# Side-chain requirements for a nanobody against a bacterial DUSAM domain-containing protein

The site on this bacterial DUSAM domain-containing protein posed a problem of mixed chemistry. Its largely helical surface placed leucines and methionines among charged side chains, so a binder had to cover nonpolar groups without leaving buried charges unpaired. Variants of a 124-residue nanobody were ranked against it, each made from and compared with the best design so far, the current lead. All structures and binding outcomes were computed predictions, not measurements.

Target sequence: MAESIDWDPVRELARRVEAGEALSLTAEVRALLLRSAREVGIPEEDAHAAVAGVATATALLHETRRRIRDGSQRLMRALTGARRLRDAGDAAGARALLEDVLAVEQVPLYREQAELALEDME

Starting nanobody: EVQLVESGGGLVQPGGSLTLSCAASGFTFSNAIMAWYRQAPGKKRELVAGILPGGDTNYMDSVKGRFTISRDNAKNSVYLQMNSLRAEDTAVYYCATHRIRDLSSSSSGEGVLWGQGTLVTVSS

Structure prediction before any mutation:
């Protein structure tokens, strides 16, 4: 069974911090940061080290948000481009766009989508 | 069995607004990439807007600032709020989900599953 992903809390927390709110490292916030870091492919040991202090936890929050945003744009461009190339008869070009995602993507959910798209082209 | 059921299309004057809705079932909705596509007569189907599991959104350039995609994971629903409609927005609008791991689907052939579509006509 796939784990349910909900990034709304980490997006809202990042918005508040960007608006000037100091990050409060409550048990709830630490759990949120550790969970979301895992979901975006940040190594567990790095995430645990980061939530030991406010400055490093804030950096972890921003890196988590960056991976989500950048990964979403990368994946949507590749899926759209791959469909266009396949429709034009260029299956090799379509596969290459998806392989390019896998070459750089660290977020497991986005990697899974690219892999499934490649399987559908076989 | 995956189902995507669109609603909310209709006839509207230029400058008007519509809200499209899509009810989804048969998959883990909260993990899915959801999107709206549209197809005008004689044109290729094009991506209008996408919304990722984390809530981040992407839009085609011609609809930025006018259309808003949103999702409600509790209701397994995705929405497209369309404002400042123009004649060129006339199309059949399709709710879509990109393939996810808990779908048994090699029959799609492209990894995108579609609803039946809802017609939006923008005409004076």

Numbering is sequential along each chain and follows no antibody scheme. All mutations were in the binder.

## Gly54→Asn

Gly54, in the binder's CDR2 loop, hydrogen-bonded through its backbone to target Arg11. Bearing the Gly54→Asn mutation, the binder was predicted to bind less strongly. The candidate could not be placed reliably on the target, so contacts offered no explanation.

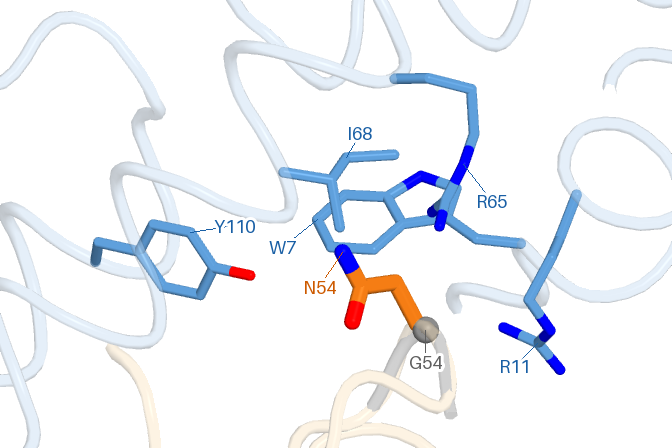
Gly54→Asn laid onto the earlier pose, with the old side chain gray, the new one orange, and target Trp7, Arg11, Arg65, Ile68 and Tyr110 blue. The close-ups each come from a single predicted structure, whose polar contacts are dashed; the discussion ignores those that don't recur across predictions.

## Gly55→Tyr

The neighboring Gly55 only grazed target Asp8 and Arg11. The Gly55→Tyr variant was predicted to bind worse than the starting design. Its binding geometry was uncertain, although the loop may have needed the backbone freedom of glycine.

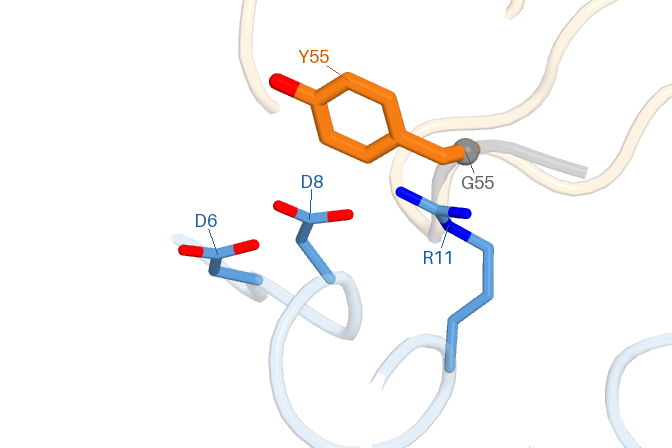
Gly55→Tyr with target Asp6, Asp8 and Arg11.

## Gly54→Tyr

This candidate put an aromatic ring on Gly54, the backbone partner of target Arg11. For the Gly54→Tyr variant, predicted affinity fell, and the starting design remained the current lead. No dependable pose emerged. That both asparagine and tyrosine lost suggested little room for a side chain, or a backbone conformation suited to glycine.

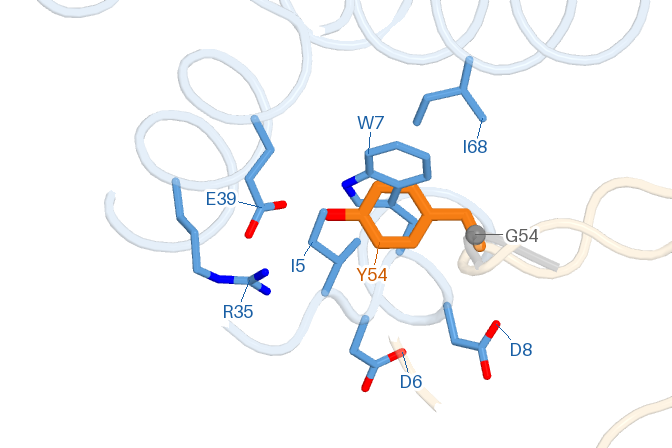
Gly54→Tyr laid onto the earlier pose, with target residues including Ile5, Trp7, Arg35 and Ile68.

## Asn31→Arg

Asn31 in CDR1 hydrogen-bonded to the backbone of target Glu3 and Ile5 and rested against target Ser4. With the Asn31→Arg mutation, the binder was predicted to bind far more strongly, and this candidate became the current lead.

Arg31 formed a salt bridge with target Glu112 and a backbone hydrogen bond to target Gln113. Binder Gly54 gained a main-chain hydrogen bond with target Trp7, and binder Asp56 engaged target Arg11 and Ile68. Hydrogen bonds from binder Ser30 and Gly111 to target Ser4 and Asp120, respectively, disappeared. Pairing a long cation with a helix-borne carboxylate probably anchored the binder better than holding the target's N-terminal loop.

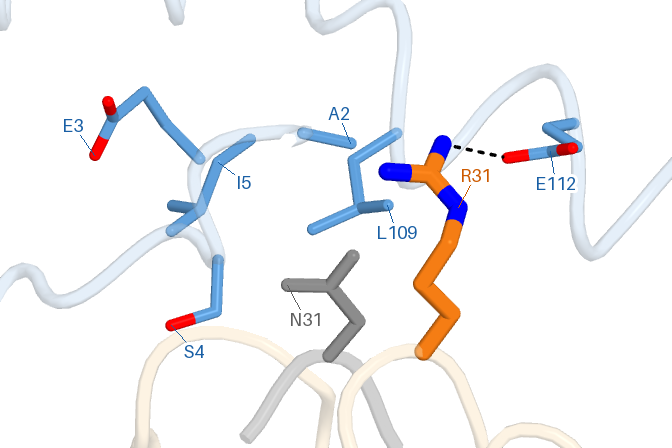
Asn31→Arg with target Ala2, Glu3, Ser4, Ile5, Leu109 and Glu112.

## Gly111→Phe

Gly111 in CDR3 now made only marginal contact with target Asp120. The Gly111→Phe variant bound better in the model and was carried forward as the current lead. The ring lay against target Leu79, Ala82, Arg83, Leu98, Ala117 and Met121, and likely helped by burying a largely nonpolar patch that glycine could not cover.

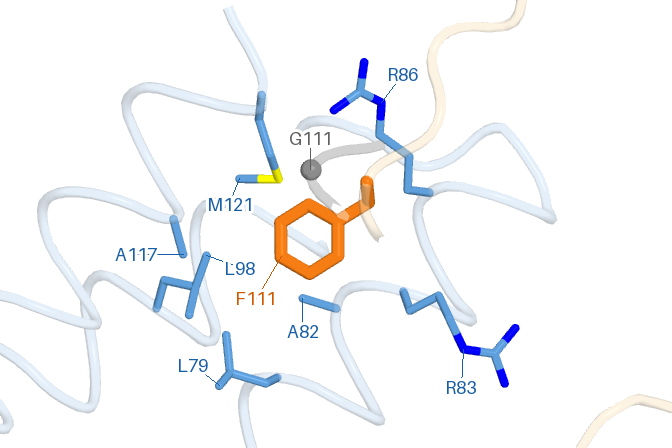
Gly111→Phe with target Leu79, Ala82, Arg83, Arg86, Leu98, Ala117 and Met121.

## Val112→Lys

Val112 in CDR3 leaned on target Arg83. For the Val112→Lys variant, computed affinity fell relative to the current lead. Lysine found no stable partner, binder Phe111 lost contact with target Leu79 and Arg83, and binder Arg101 left target Leu116. A positive charge beside the target's arginine plausibly disturbed the surrounding packing.

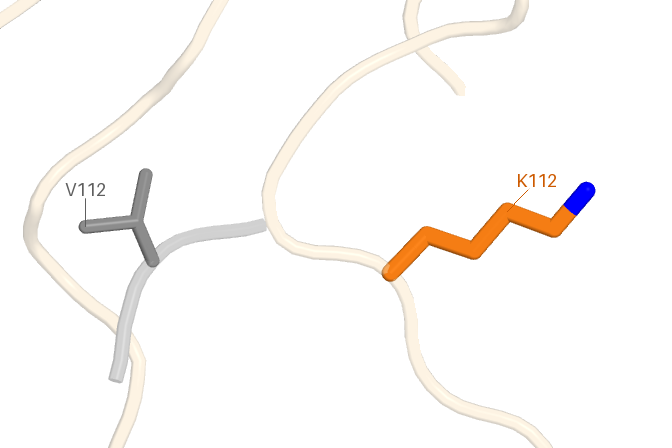
Val112→Lys with the old binder laid onto the new pose and no target residue close enough to draw.

## Asp56→Asn and Arg99→Leu

Asp56 in CDR2 formed salt bridges with target Arg11 and Arg69, contacted target Ile68 and hydrogen-bonded to target Ser72. Arg99 in CDR3 brushed target Gln113, Leu116 and Asp120. Bearing both mutations, the binder was predicted to bind far less strongly.

Asn56 kept the packing and hydrogen bond but lost the salt bridges, while Leu99 met target Leu79, Gln113 and Ala117. Binder Arg101 exchanged target Leu116 for Glu119 and Asp120, and binder Leu52 lost target Leu75. Removing a negative charge from among arginines was the likelier cause, though this candidate alone could not separate the mutations.

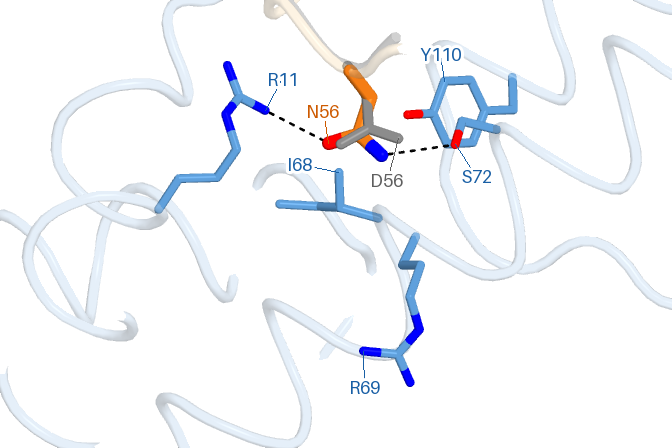
Asp56→Asn with target Arg11, Ile68, Arg69, Ser72 and Tyr110.

## Ile100→Pro

Ile100 in CDR3 scarcely reached target Asp120. The Ile100→Pro variant was predicted to bind about as well as the current lead and was not retained. Proline skimmed target Leu116, and binder Arg99 gained salt bridges with target Glu119 and Asp120. Such pairs may have added little because charged groups must shed water to form them.

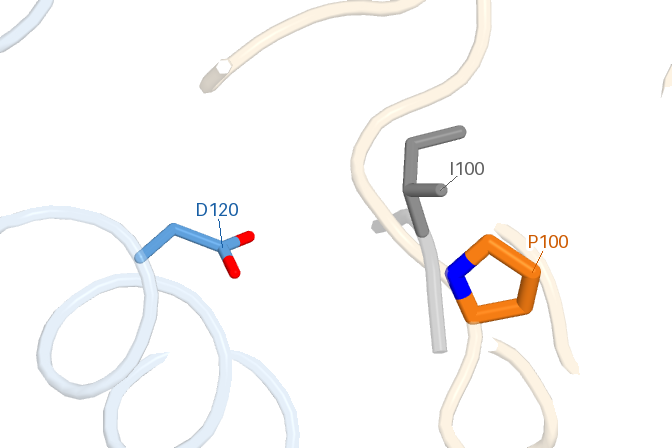
Ile100→Pro with target Asp120.

## Asp102→Ala

Asp102 in CDR3 had no persistent contact with the target. For the Asp102→Ala variant, modeled affinity stayed level, and the current lead stood. Alanine likewise found no partner, suggesting that neither side chain contributed much in this background.

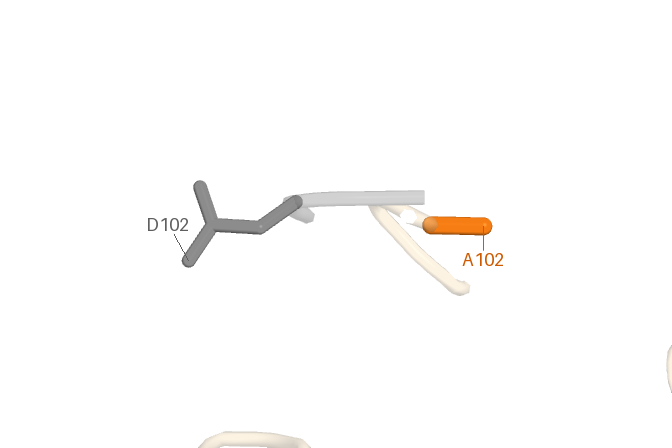
Asp102→Ala, with no target residue near enough to be drawn.

## Gly109→Asn

The backbone of Gly109 in CDR3 hydrogen-bonded to target Arg86. Carrying Gly109→Asn, the binder was expected to bind with essentially unchanged strength, and glycine was kept. Asparagine made only glancing contact with that arginine, a loss perhaps offset by a new salt bridge between binder Arg99 and target Asp120.

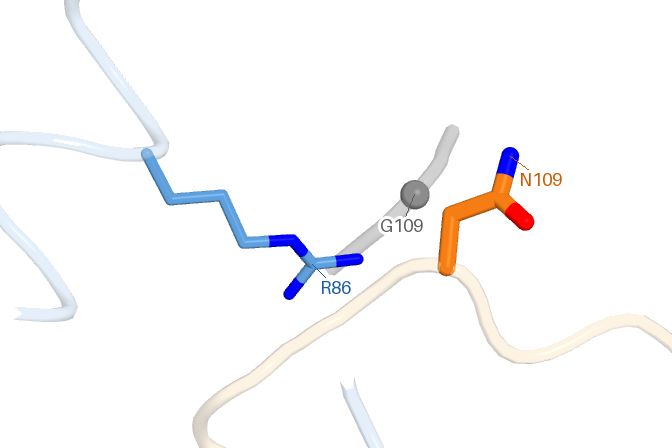
Gly109→Asn with target Arg86.

## Gly109→Tyr

Tyrosine next replaced the same glycine, the backbone partner of target Arg86. The Gly109→Tyr variant was computed to bind about as well, leaving the current lead in place. The ring hardly engaged the arginine, although binder His98, Arg99 and Phe111 gained contacts with target Thr80, Asp120 and Arg86, respectively. The position appeared to be a tolerant edge of the interface.

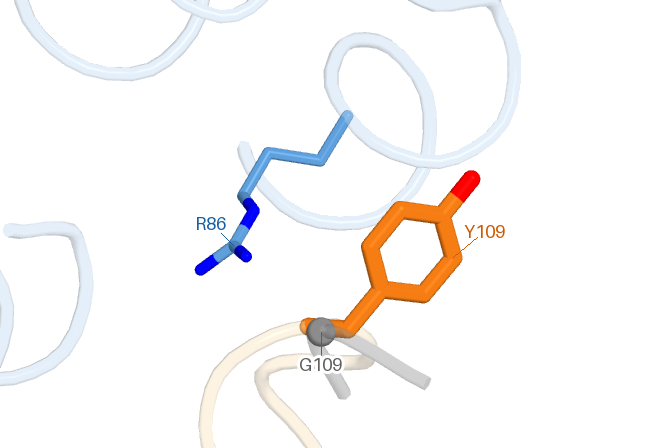
Gly109→Tyr with target Arg86.

## Pro53→Val

Pro53 in CDR2 sat against target Leu109. For the Pro53→Val variant, predicted affinity held level, and proline stayed. Valine covered the same leucine, so either small nonpolar residue seemed adequate. Binder Arg101 gained a backbone hydrogen bond to target Asp120, while binder Arg31 lost its own to target Gln113.

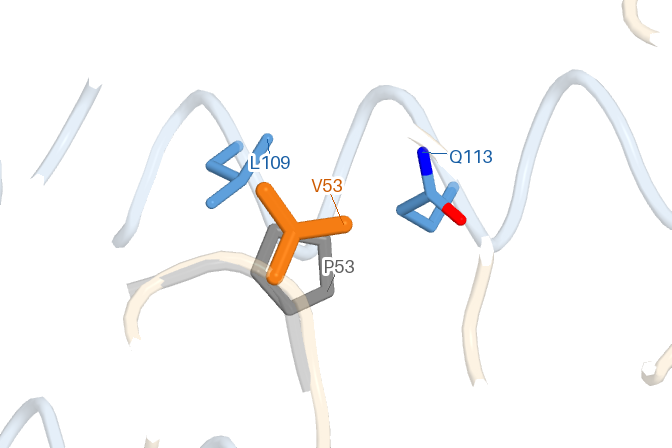
Pro53→Val with target Leu109 and Gln113.

## Gly50→Leu and Phe111→Thr

Gly50 in CDR2 lay just within reach of target Met76, while Phe111 covered the patch around target Leu79, Ala117 and Met121. Bearing both mutations, the binder bound less strongly in the model.

Leu50 contacted target Met76, but Thr111 made no lasting contact and the pose shifted. Binder Thr28 and Ser30 engaged the target's N-terminus, while binder Leu47 and Leu52 lost some packing. Loss of the ring was a plausible cause, given its earlier benefit, but crowding by Leu50 could not be excluded.

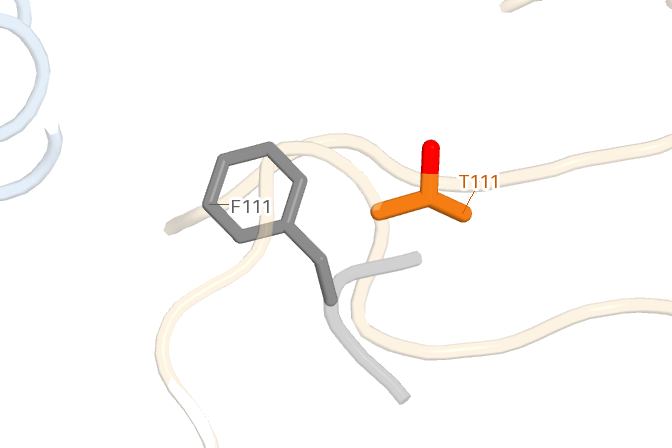
Phe111→Thr with the old binder laid onto the new pose and no target residue close enough to draw.

## His98→Met and Arg101→His

In CDR3, His98 rested on target Leu79 and Arg101 on target Leu116. The double variant was predicted to bind worse than the current lead. Met98 reached target Met76 as well as Leu79, but His101 only grazed target Leu116, and binder Leu47 lost target Thr80. The lost packing may have outweighed the gain, although neither mutation was isolated.

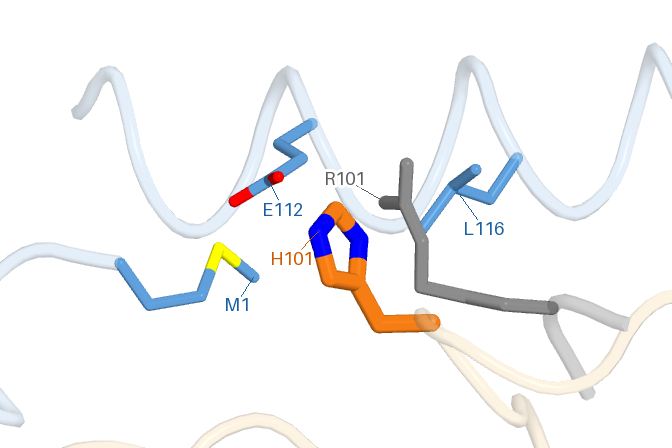
Arg101→His with target Met1, Glu112 and Leu116.

## Arg99→Asn

Arg99 lay loosely beside target Gln113, Leu116 and Asp120. For the Arg99→Asn variant, computed affinity stayed level with the current lead, which was retained. Asparagine hydrogen-bonded to the backbone and side chain of target Gln113 and touched target Ala117, while binder Tyr37 met target Thr80. The new hydrogen bonds may simply have replaced bonds to water.

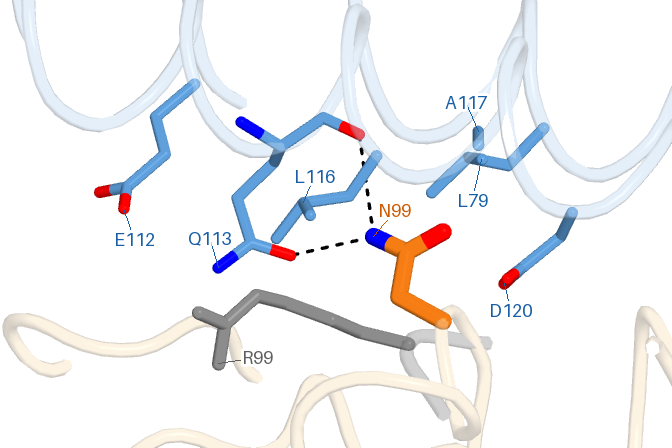
Arg99→Asn with target Leu79, Glu112, Gln113, Leu116, Ala117 and Asp120.

## Arg99→Leu

This candidate made a nonpolar replacement for Arg99, with its light contacts to target Gln113, Leu116 and Asp120. With Arg99→Leu alone, the binder was predicted to bind with about the same strength, and the mutation was not adopted. Leucine settled against target Ala117. Its neutrality pointed to Asp56→Asn as the main source of the large loss when the two were combined.

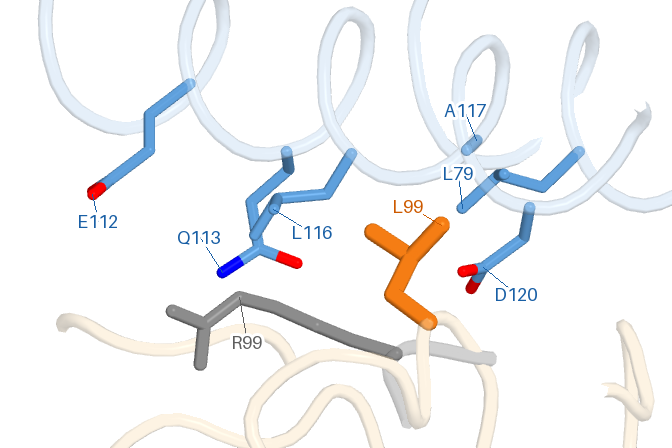
Arg99→Leu with target Leu79, Glu112, Gln113, Leu116, Ala117 and Asp120.

## His98→Phe and Asp102→Ala

His98 contacted target Leu79, whereas Asp102 had no regular partner. The double variant was predicted to bind better and became the current lead.

Phe98 spanned target Met76 and Leu79. Ala102 now touched target Leu116 and made a backbone hydrogen bond to target Asp120, and binder Pro53 reached target Gln113. Because Asp102→Ala alone had been neutral, the more hydrophobic ring probably drove the gain, although the two mutations may have cooperated.

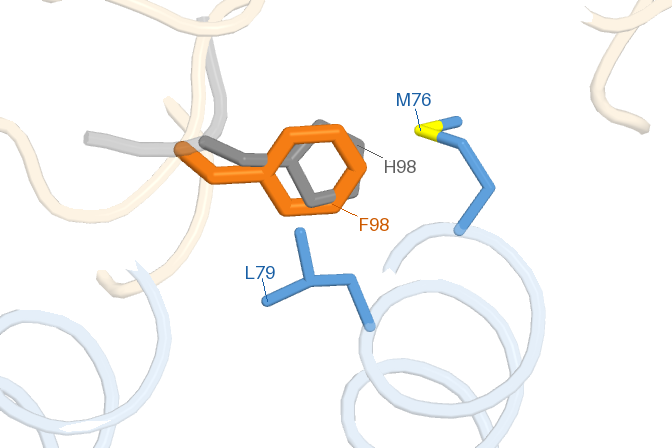
His98→Phe with target Met76 and Leu79.

## Arg99→Asn and Ile100→Pro

In the current lead, Arg99 hydrogen-bonded to target Gln113 and lay along target Leu116 and Ala117, while the Ile100 backbone hydrogen-bonded to target Asp120. For the double variant, predicted affinity stayed level, and neither mutation was kept. Asn99 bonded to the backbone of target Gln113 and preserved much of the packing, which probably explained the tolerance. Pro100 lost the bond to target Asp120 without evident net cost.

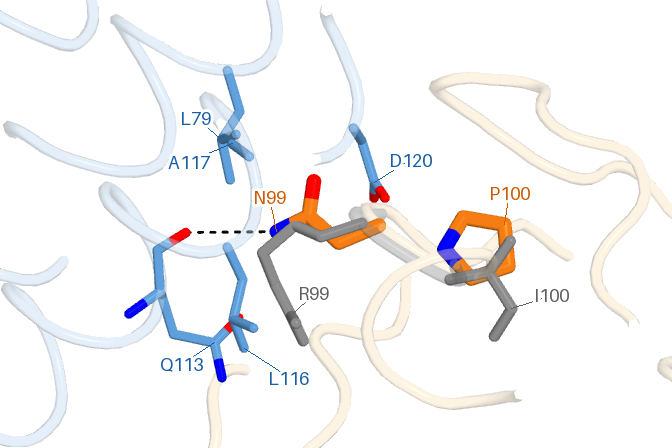
Arg99→Asn and Ile100→Pro with target Leu79, Gln113, Leu116, Ala117 and Asp120.

## The resulting design and the preferences of the site

The best design overall carried Asn31→Arg, His98→Phe, Asp102→Ala and Gly111→Phe. It was predicted to bind far better than the start, with a confidently modeled interface.

Final nanobody: EVQLVESGGGLVQPGGSLTLSCAASGFTFSRAIMAWYRQAPGKKRELVAGILPGGDTNYMDSVKGRFTISRDNAKNSVYLQMNSLRAEDTAVYYCATFRIRALSSSSSGEFVLWGQGTLVTVSS

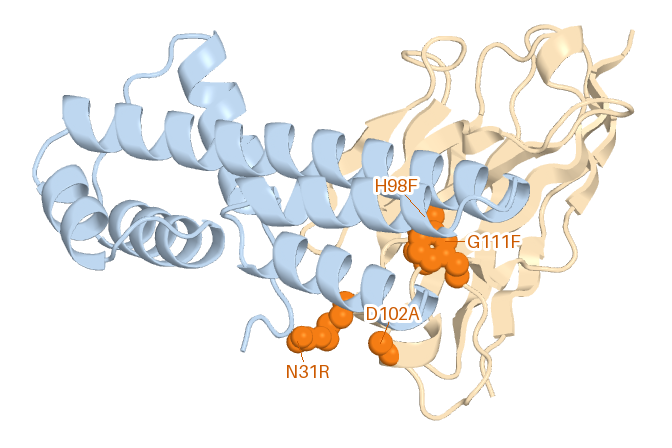
The whole final complex, with the target pale blue, the binder pale orange and side chains differing from the start as orange spheres.

The predictions favored a nonpolar center flanked by complementary charges. Phenylalanines at binder positions 98 and 111 covered the helical surface around target Met76, Leu79, Ala117 and Met121. Binder Ile33, Leu47 and Leu52, which were never varied, extended this packing around target Leu75 and Met76. At the flanks, the preferred residues were arginine at binder position 31, facing target Glu112, and aspartate at binder position 56, paired in the final model with target Arg65 and Arg69.

Binder positions 53, 99, 100 and 109 tolerated the replacements tried, as did position 102, and additional polar contacts often brought no predicted gain. The predictions disfavored the larger residues tried at binder Gly54 and Gly55, and lysine in place of binder Val112 beside target Arg83. On the less direct evidence of paired mutations, they also argued against neutralizing binder Asp56 or replacing binder Phe111 with a small polar residue.